# Mutating a helical minibinder against a DUF6894 domain-containing protein

The target is a DUF6894 domain-containing protein from Hyphomicrobiales, and the sequence used here may represent just one domain of it.

Target sequence: MPRYYFNTRLDDELIADPDGEELRDPDRAWEVARAMIRELLKTEGGGDALLSAIIEVTDDEGEIVLEFPFAEAILDMPDESTTRH

Starting design: SQRELEAELRRNKKKYFEALSRYRKQLDKLLSLVAAGAPEEDIEEAARELERLRAEYMRAFARYLEAFRAVMQ

The predicted pose of the binder on its target:
């Protein structure tokens, strides 16, 4: 399976993922990126600065295969907030 | 052919990033309007455009994923 790296870009800073994860395709990478953002929002408290951040997903050759805006995970929150009863 | 499938993948990947760029620009615009205390009508109009661009970005991702899977067959 291909290995994907989930790097966080905030403005001019890039926080690299040193380990990566073996996943079937970009659809699985999409789900991982969404989960990562939601976890970060739990620990960071959902600051306004995070709305401009993205997850930059790269493959083994360093090619960007997906970008996932943090705002996308935030705007999608109602589904997650309504599943807990 | 595999070459044709790879060309299709590159084309759809480019379209995905272009749609994403438009979505991100509109998000920045909406956030700026909110921070500036813009009129409600302006904020609502920007939000409607954001949702339209999100729908385009999500469709572009779906096509990109389809092309990716076709290459990886």
């Amino acid at each position: 399976m291909p290995r994907y790296y989930f790097n966080t870009r905030l403005d001019d800073e890039l926080i690299a993922d040193p380990d990566g994860e073996e996943l079937r395709d970009p659809d699985r990478a999409w789900e991982v990126a969404r989960a990562m953002i939601r976890e970060l929002l739990k620990t960071e408290g959902g600051g306004d600065a995070l709305l401009s951040a993205i997850i930059e997903v790269t493959d083994d050759e360093g090619e960007i295969v997906l970008e996932f805006p943090f705002a996308e995970a935030i705007l999608d929150m109602p589904d997650e907030s309504t599943t807990r009863h | 052919s595999q070459r044709e499938l790879e060309a299709e993948l590159r084309r759809n990947k480019k379209k995905y990033f272009e749609a994403l760029s438009r979505y991100r620009k509109q998000l920045d615009k909406l956030l700026s309007l909110v921070a500036a205390g813009a009129p409600e009508e302006d904020i609502e109009e920007a939000a409607r455009e954001l949702e339209r661009l999100r729908a385009e970005y999500m469709r572009a991702f779906a096509r990109y994923l389809e092309a990716f899977r076709a290459v990886m067959q």

The starting design is a 73-residue minibinder with two helices, and it has no reliably predicted way of sitting on the target. Each round mutates the incumbent, the best design so far, and compares the result with it. All structures and binding effects described here are computed, and none has been tested by experiment.

Round 1. F17L/Y64I replaces an aromatic residue on each binder helix with an aliphatic one; neither original residue has contacts that can be assigned in the starting design. With F17L/Y64I, the binder is predicted to bind the target less avidly. The variant cannot be placed reliably either, so contacts do not explain the decline. The starting design remains the incumbent.

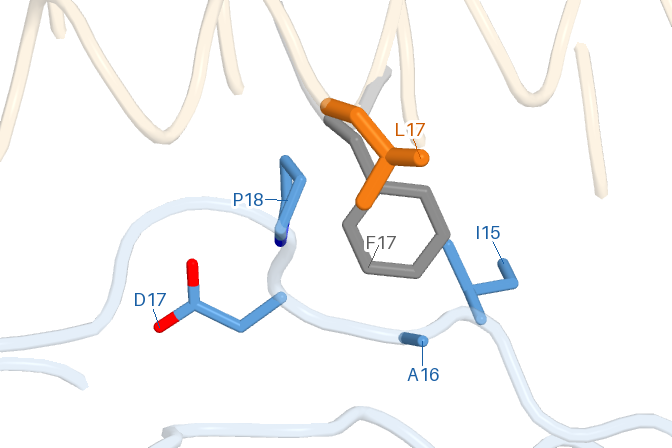
Binder mutation F17L, with the old binder laid onto the new pose, showing the old side chain in gray, the new one in orange, and target I15, A16, D17 and P18 in blue. These views use one predicted model apiece and draw its polar contacts as dashes; the description keeps to bonds found in a majority of the models.

Round 2. L65V shortens a side chain on binder helix 2, where the leucine has no assignable partner. Engineered into the incumbent, the mutation greatly tightens predicted binding. The binder now takes up a definite position, with its V65 against target D27. A plausible inference is that the compact valine lets helix 2 settle more comfortably against the target, helping its neighbours make their own contacts. L65V is carried forward.

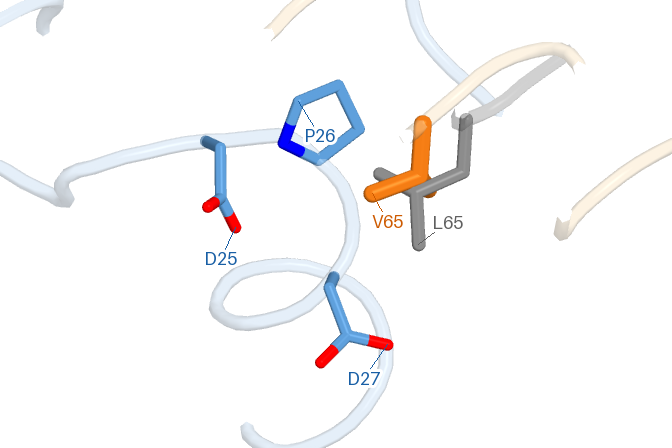
Binder mutation L65V beside target D25, P26 and D27.

Round 3. F17I changes a ring on binder helix 1 that lies along target I64, V65, L66 and E67, a stretch that is mostly strand. It yields a binder expected to grip the target far less firmly than the incumbent does. No dependable pose remains. Isoleucine is hydrophobic too, so the loss probably reflects shape: a flat ring can cover a length of strand that a shorter, branched chain cannot. F17 stays.

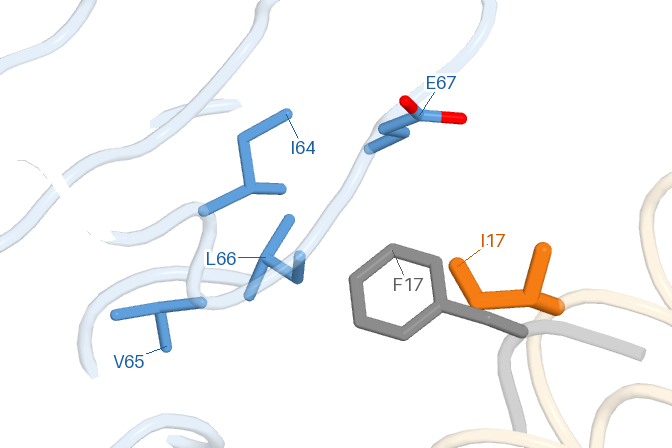
Binder mutation F17I with target I64, V65, L66 and E67.

Round 4. F61H/F68N alters two rings on binder helix 2. F61 nestles among target P26, D27, W30 and L66, while F68 rests on target D25 and P26. Modelled binding deteriorates sharply after this pair, and the binder loses its defined position. Proline and tryptophan offer good stacking surfaces for a nonpolar ring, which these more polar replacements likely serve poorly, though the loss cannot be divided between them. Neither is kept.

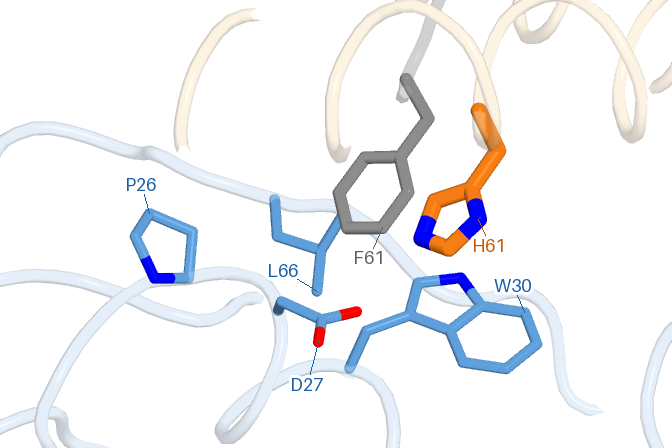
Binder mutation F61H among target P26, D27, W30 and L66.

Round 5. F17K/R69K puts lysine in place of both the binder ring covering target I64 to E67 and the binder arginine that forms salt bridges with target D25 and D27. When it comes to this pair, predicted binding gets much worse. The pose is too uncertain to assign new contacts. R69K preserves the charge, whereas F17K brings a charge to a largely hydrophobic patch and is the likelier cause, although this round does not separate them. The incumbent stands.

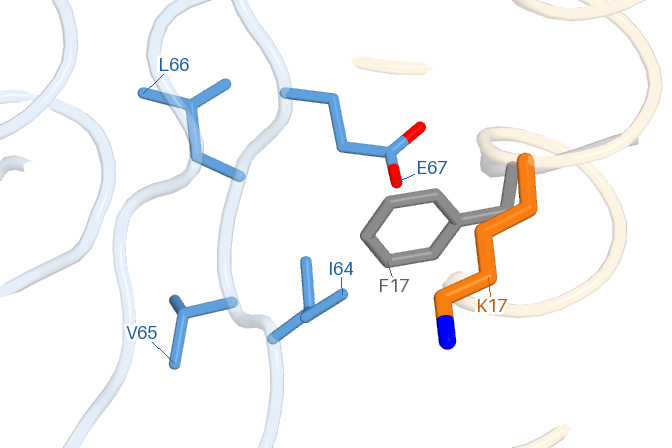
Binder mutation F17K alongside target I64, V65, L66 and E67.

Round 6. Y16F/Y23R changes two tyrosines on binder helix 1. Y16 leans on target L66 and hydrogen-bonds to the backbone of target E67, and Y23 hydrogen-bonds to target E72. With Y16F/Y23R, the prediction is that the binder may well bind far less avidly. It adopts a different pose, with F16 against target L40 and L50 and R23 only grazing target D11. One or both tyrosines presumably help fix the original orientation, and offering an arginine to a glutamate is not enough to preserve it. Both mutations are dropped.

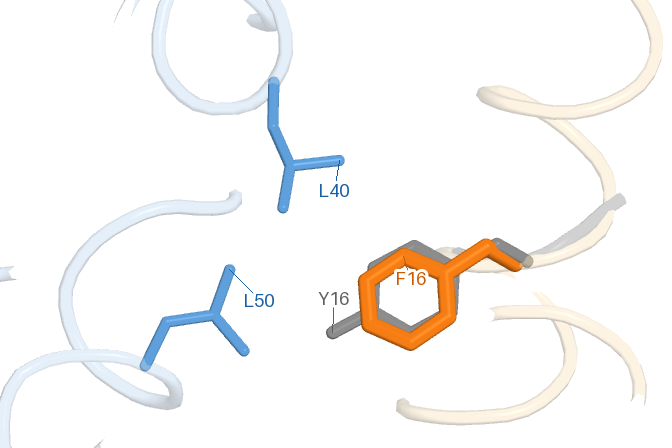
Binder mutation Y16F near target L40 and L50, with the old binder laid onto the new pose.

Round 7. Y64M/F68K replaces binder Y64, which touches target P26 and V65 and hydrogen-bonds to the latter's backbone, together with binder F68, which covers target D25 and P26. Built into the incumbent, these mutations greatly loosen computed binding. The variant has no trustworthy placement. Removing aromatic cover from around target P26 is a likely reason, as is losing the backbone hydrogen bond, but their shares are unknown. The incumbent is unchanged.

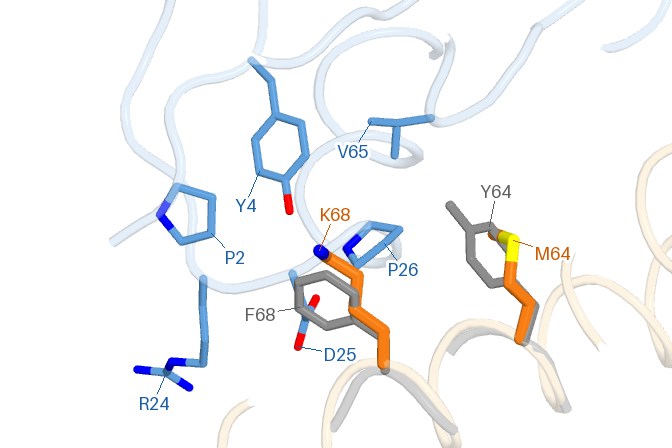
Binder mutations Y64M/F68K, laid onto the earlier design's pose, with target P2, Y4, R24, D25, P26 and V65.

Round 8. Y64V changes only the binder tyrosine that spans target P26 and V65. The resulting binder is predicted to grip the target much less firmly than the incumbent, and it finds no settled pose. Valine lacks both the ring and the hydroxyl that reaches the target backbone. So do the isoleucine and methionine tried here earlier, which suggests that this position needs tyrosine's reach, its hydrogen bond, or both. Y64 is retained.

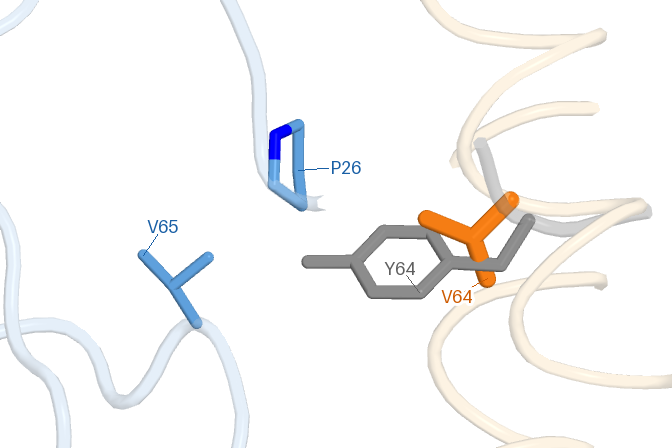
Binder mutation Y64V, laid onto the earlier design's pose, with target P26 and V65.

Round 9. V65L/F68Y restores leucine where binder V65 meets target D27, and adds a hydroxyl to the binder ring on target D25 and P26. Predicted binding deteriorates greatly. Binder L65 touches target P26 and D27, and Y68 keeps the old ring's partners. Elsewhere, binder Y57 gains a hydrogen bond to target E72, but Y23 loses its own, binder R24 leaves target P69, and binder F61 leaves target P26. Round 2 suggests that the larger leucine shifts how the binder sits, though F68Y may contribute. Neither is adopted.

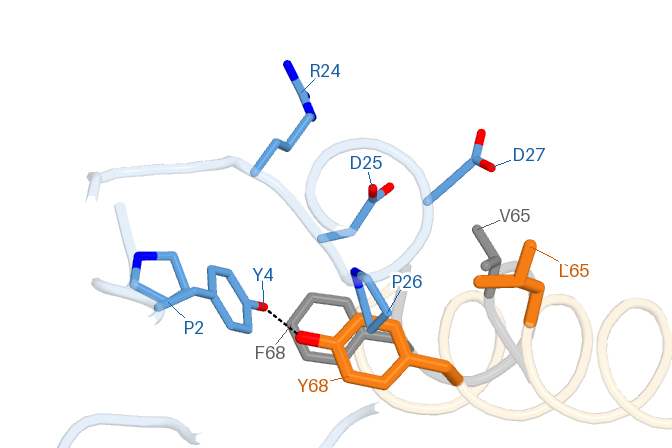
Binder mutations V65L/F68Y with target P2, Y4, R24, D25, P26 and D27.

Round 10. Y23F/L50V removes the binder hydroxyl that bonds to target E72 and shortens a helix 2 leucine that only brushes target L75. With this combination, computed binding gets much better. Binder F23 lies against target E72, and V50 makes no lasting contact with the target. Binder L27 and Y57 also close in on E72, with Y57 supplying a hydrogen bond. The glutamate may simply be better enclosed while keeping a polar partner, but neither mutation can be credited alone. Both enter the incumbent.

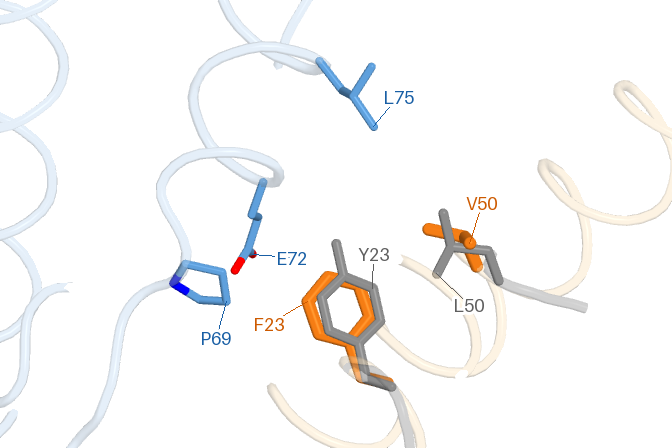
Binder mutations Y23F/L50V with target P69, E72 and L75.

Round 11. F23H/R69N changes the binder ring against target E72 and the binder arginine paired with target D25 and D27. With these mutations, the binder is expected to bind far less avidly. Its H23 hydrogen-bonds to target E72, while N69 scarcely reaches target D25. Binder L27 loses touch with E72, and binder K13 gains a salt bridge to target E63. The new polar contacts apparently cannot offset the lost packing and arginine salt bridges, whichever matters more. The pair is set aside.

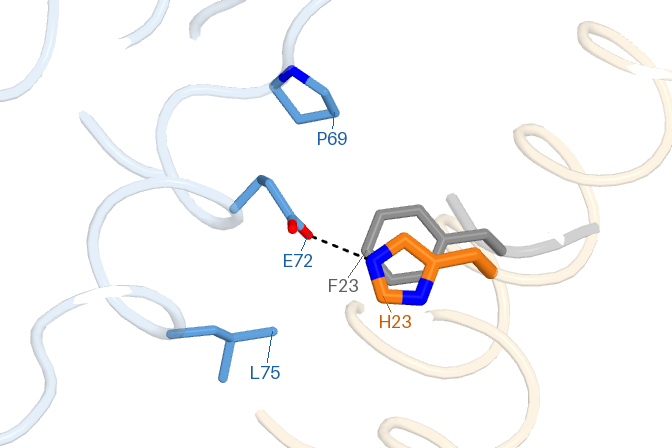
Binder mutation F23H with target P69, E72 and L75.

Round 12. A47F enlarges an alanine on binder helix 2 that has no consistent contact with the target. Engineered into the incumbent, the mutation tightens modelled binding. The new ring reaches target L75, probably burying more hydrophobic surface at the edge of the interface without giving up an existing interaction. A47F is carried forward.

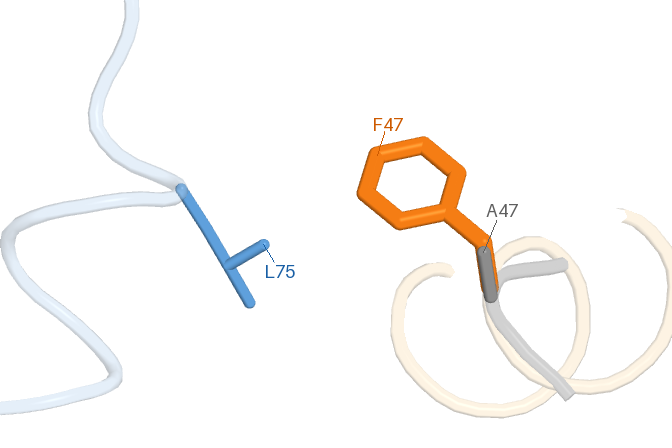
Binder mutation A47F beside target L75.

Round 13. R54N replaces a binder helix 2 arginine that lies against target E72 and forms a salt bridge with it. This yields a binder predicted to grip less firmly than the incumbent. Its N54 hydrogen-bonds to E72, but the charge pairing is gone, and binder F47 no longer rests on target L75. A short, neutral amide seems only a partial substitute for a long, positive side chain. R54 stays.

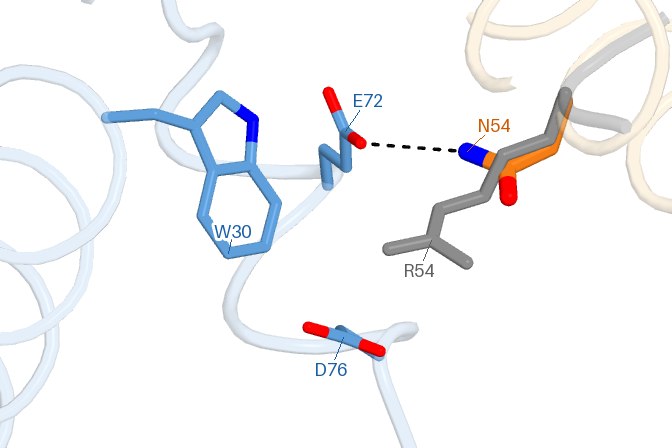
Binder mutation R54N with target W30, E72 and D76.

Round 14. L20K places a lysine on binder helix 1 where leucine sits against target E67. Computed binding deteriorates severely, and the binder can no longer be positioned with confidence. Although E67 carries the opposite charge, this position probably serves for packing, and stripping water from a lysine here may cost more than a charge pair would return. The mutation is discarded.

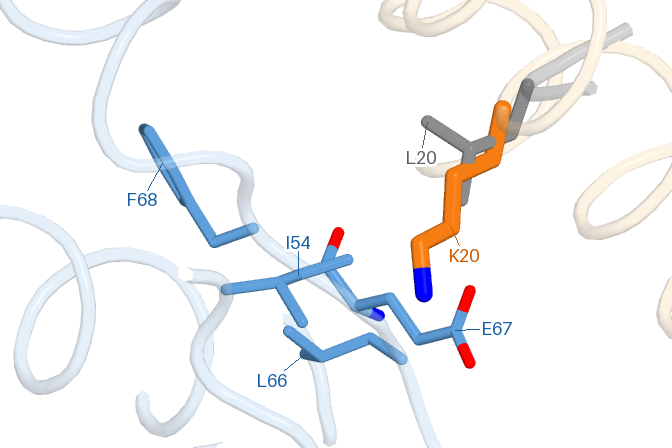
Binder mutation L20K, laid onto the earlier design's pose, with target I54, L66, E67 and F68.

Round 15. F17I/F68Y alters the binder rings lying on target I64 to E67 and on target D25 and P26, respectively. For this pair, predicted binding gets far worse. Binder I17 makes no sustained target contact, and binder R24 loses its contact with target I54. Binder Y68 holds on to D25 and P26 and adds a hydrogen bond to target Y4. Given round 3, uncovering the strand could account for the loss, leaving the effect of F68Y itself unresolved. Neither is kept.

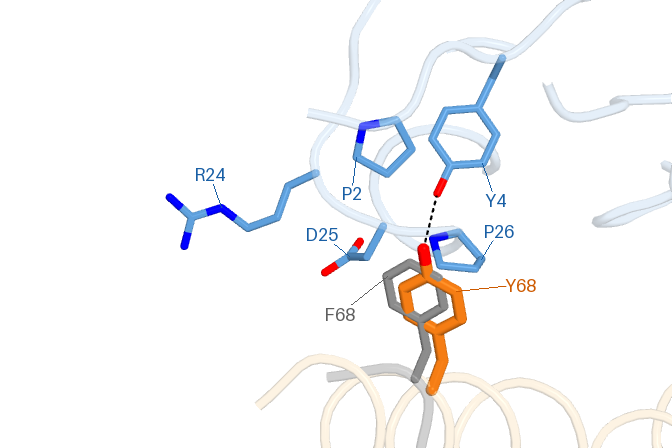
Binder mutation F68Y with target P2, Y4, R24, D25 and P26.

Round 16. D28E lengthens an acidic residue on binder helix 1 that has no regular partner on the target. With D28E, the binder is predicted to bind about as before. E28 also stays clear of the target, so a change that keeps the charge presumably has little to act on. The incumbent keeps D28.

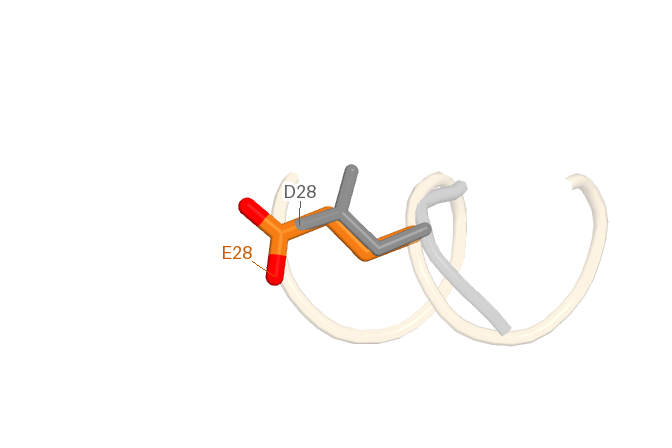
Binder mutation D28E, with no target residue close enough to be drawn.

Round 17. L20Y puts an aromatic ring in place of the binder leucine against target E67. Introduced into the incumbent, it roughly preserves predicted binding. Binder Y20 hydrogen-bonds to target E67 and rests on both E67 and P69. Binder L27 gains contact with target P69 and binder L31 with target A71, while binder F17 loses contact with E67. Gains and costs appear to cancel, so more contacts need not mean a better design. L20 is retained.

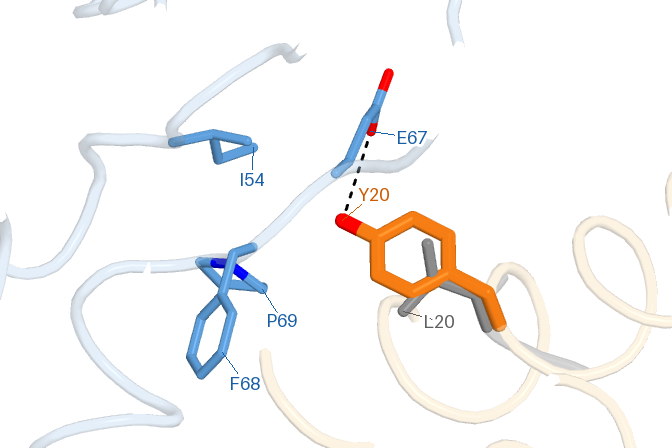
Binder mutation L20Y with target I54, E67, F68 and P69.

Round 18. L27E introduces an acid on binder helix 1 where leucine touches target A71. It yields a binder expected to hold the target far less firmly than the incumbent, with no clear pose. A carboxylate is likely a poor match for alanine's methyl group and may also be repelled by the adjacent target E72. L27 stays.

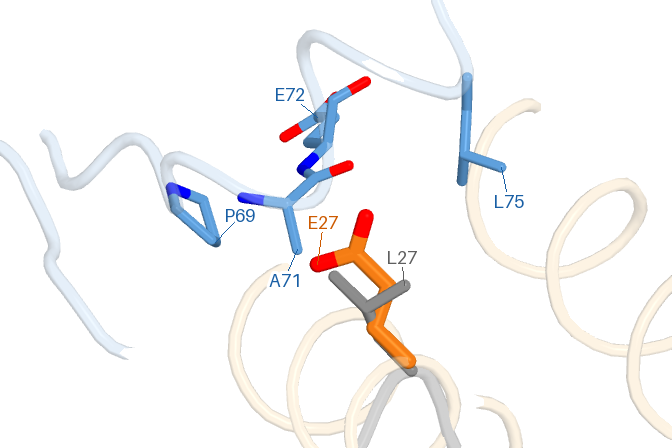
Binder mutation L27E, laid onto the earlier design's pose, with target P69, A71, E72 and L75.

The best design overall is the incumbent from round 12, which carries Y23F/A47F/L50V/L65V. It has a confidently modelled interface and is predicted to bind far better than the start.

Final design: SQRELEAELRRNKKKYFEALSRFRKQLDKLLSLVAAGAPEEDIEEAFREVERLRAEYMRAFARYVEAFRAVMQ

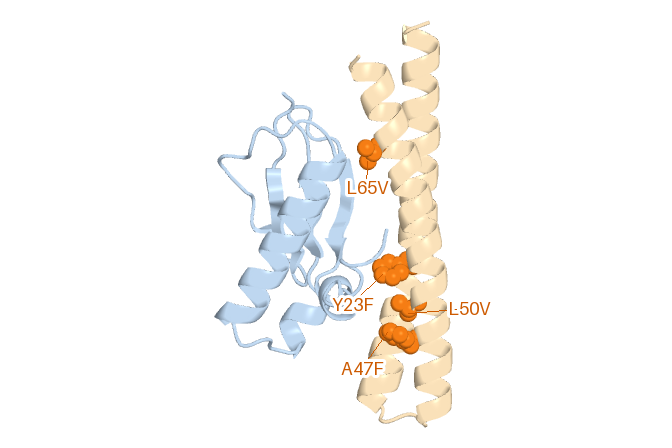
The whole final complex, with the target in pale blue, the binder in pale orange, and the side chains that differ from the start as orange spheres.

The predictions favor a binder that covers the target's P26 region and its I64 to E67 stretch with aromatic side chains. Binder F61, Y64 and F68 surround target P26, with M58 and F61 on target W30, while binder Y16 and F17 lie along the strand. Binder K13 and Y64 add hydrogen bonds to the target backbone. Single mutations support the need for F17 and Y64, whereas the evidence for Y16, F61 and F68 comes from paired changes. Beside these rings, binder position 65 does better with compact valine than with leucine.

Around target A71, E72 and L75, the predictions favor nonpolar packing from binder L27, F23 and F47, with the caveat that F23 arrives together with V50. Binder position 20 accepts leucine or tyrosine. Long, positive side chains meet the target's acids: binder R54 pairs with E72, R24 with E67, and R69 with D25 and D27, although only R54 is tested alone.

The changes to avoid, by these predictions, are trading interface rings for aliphatic or charged side chains, putting lysine at binder position 20 or glutamate at 27, and shortening the salt-bridging arginines to neutral amides. An added hydrogen bond or a nearby opposite charge is worth judging by what happens to the packing around it.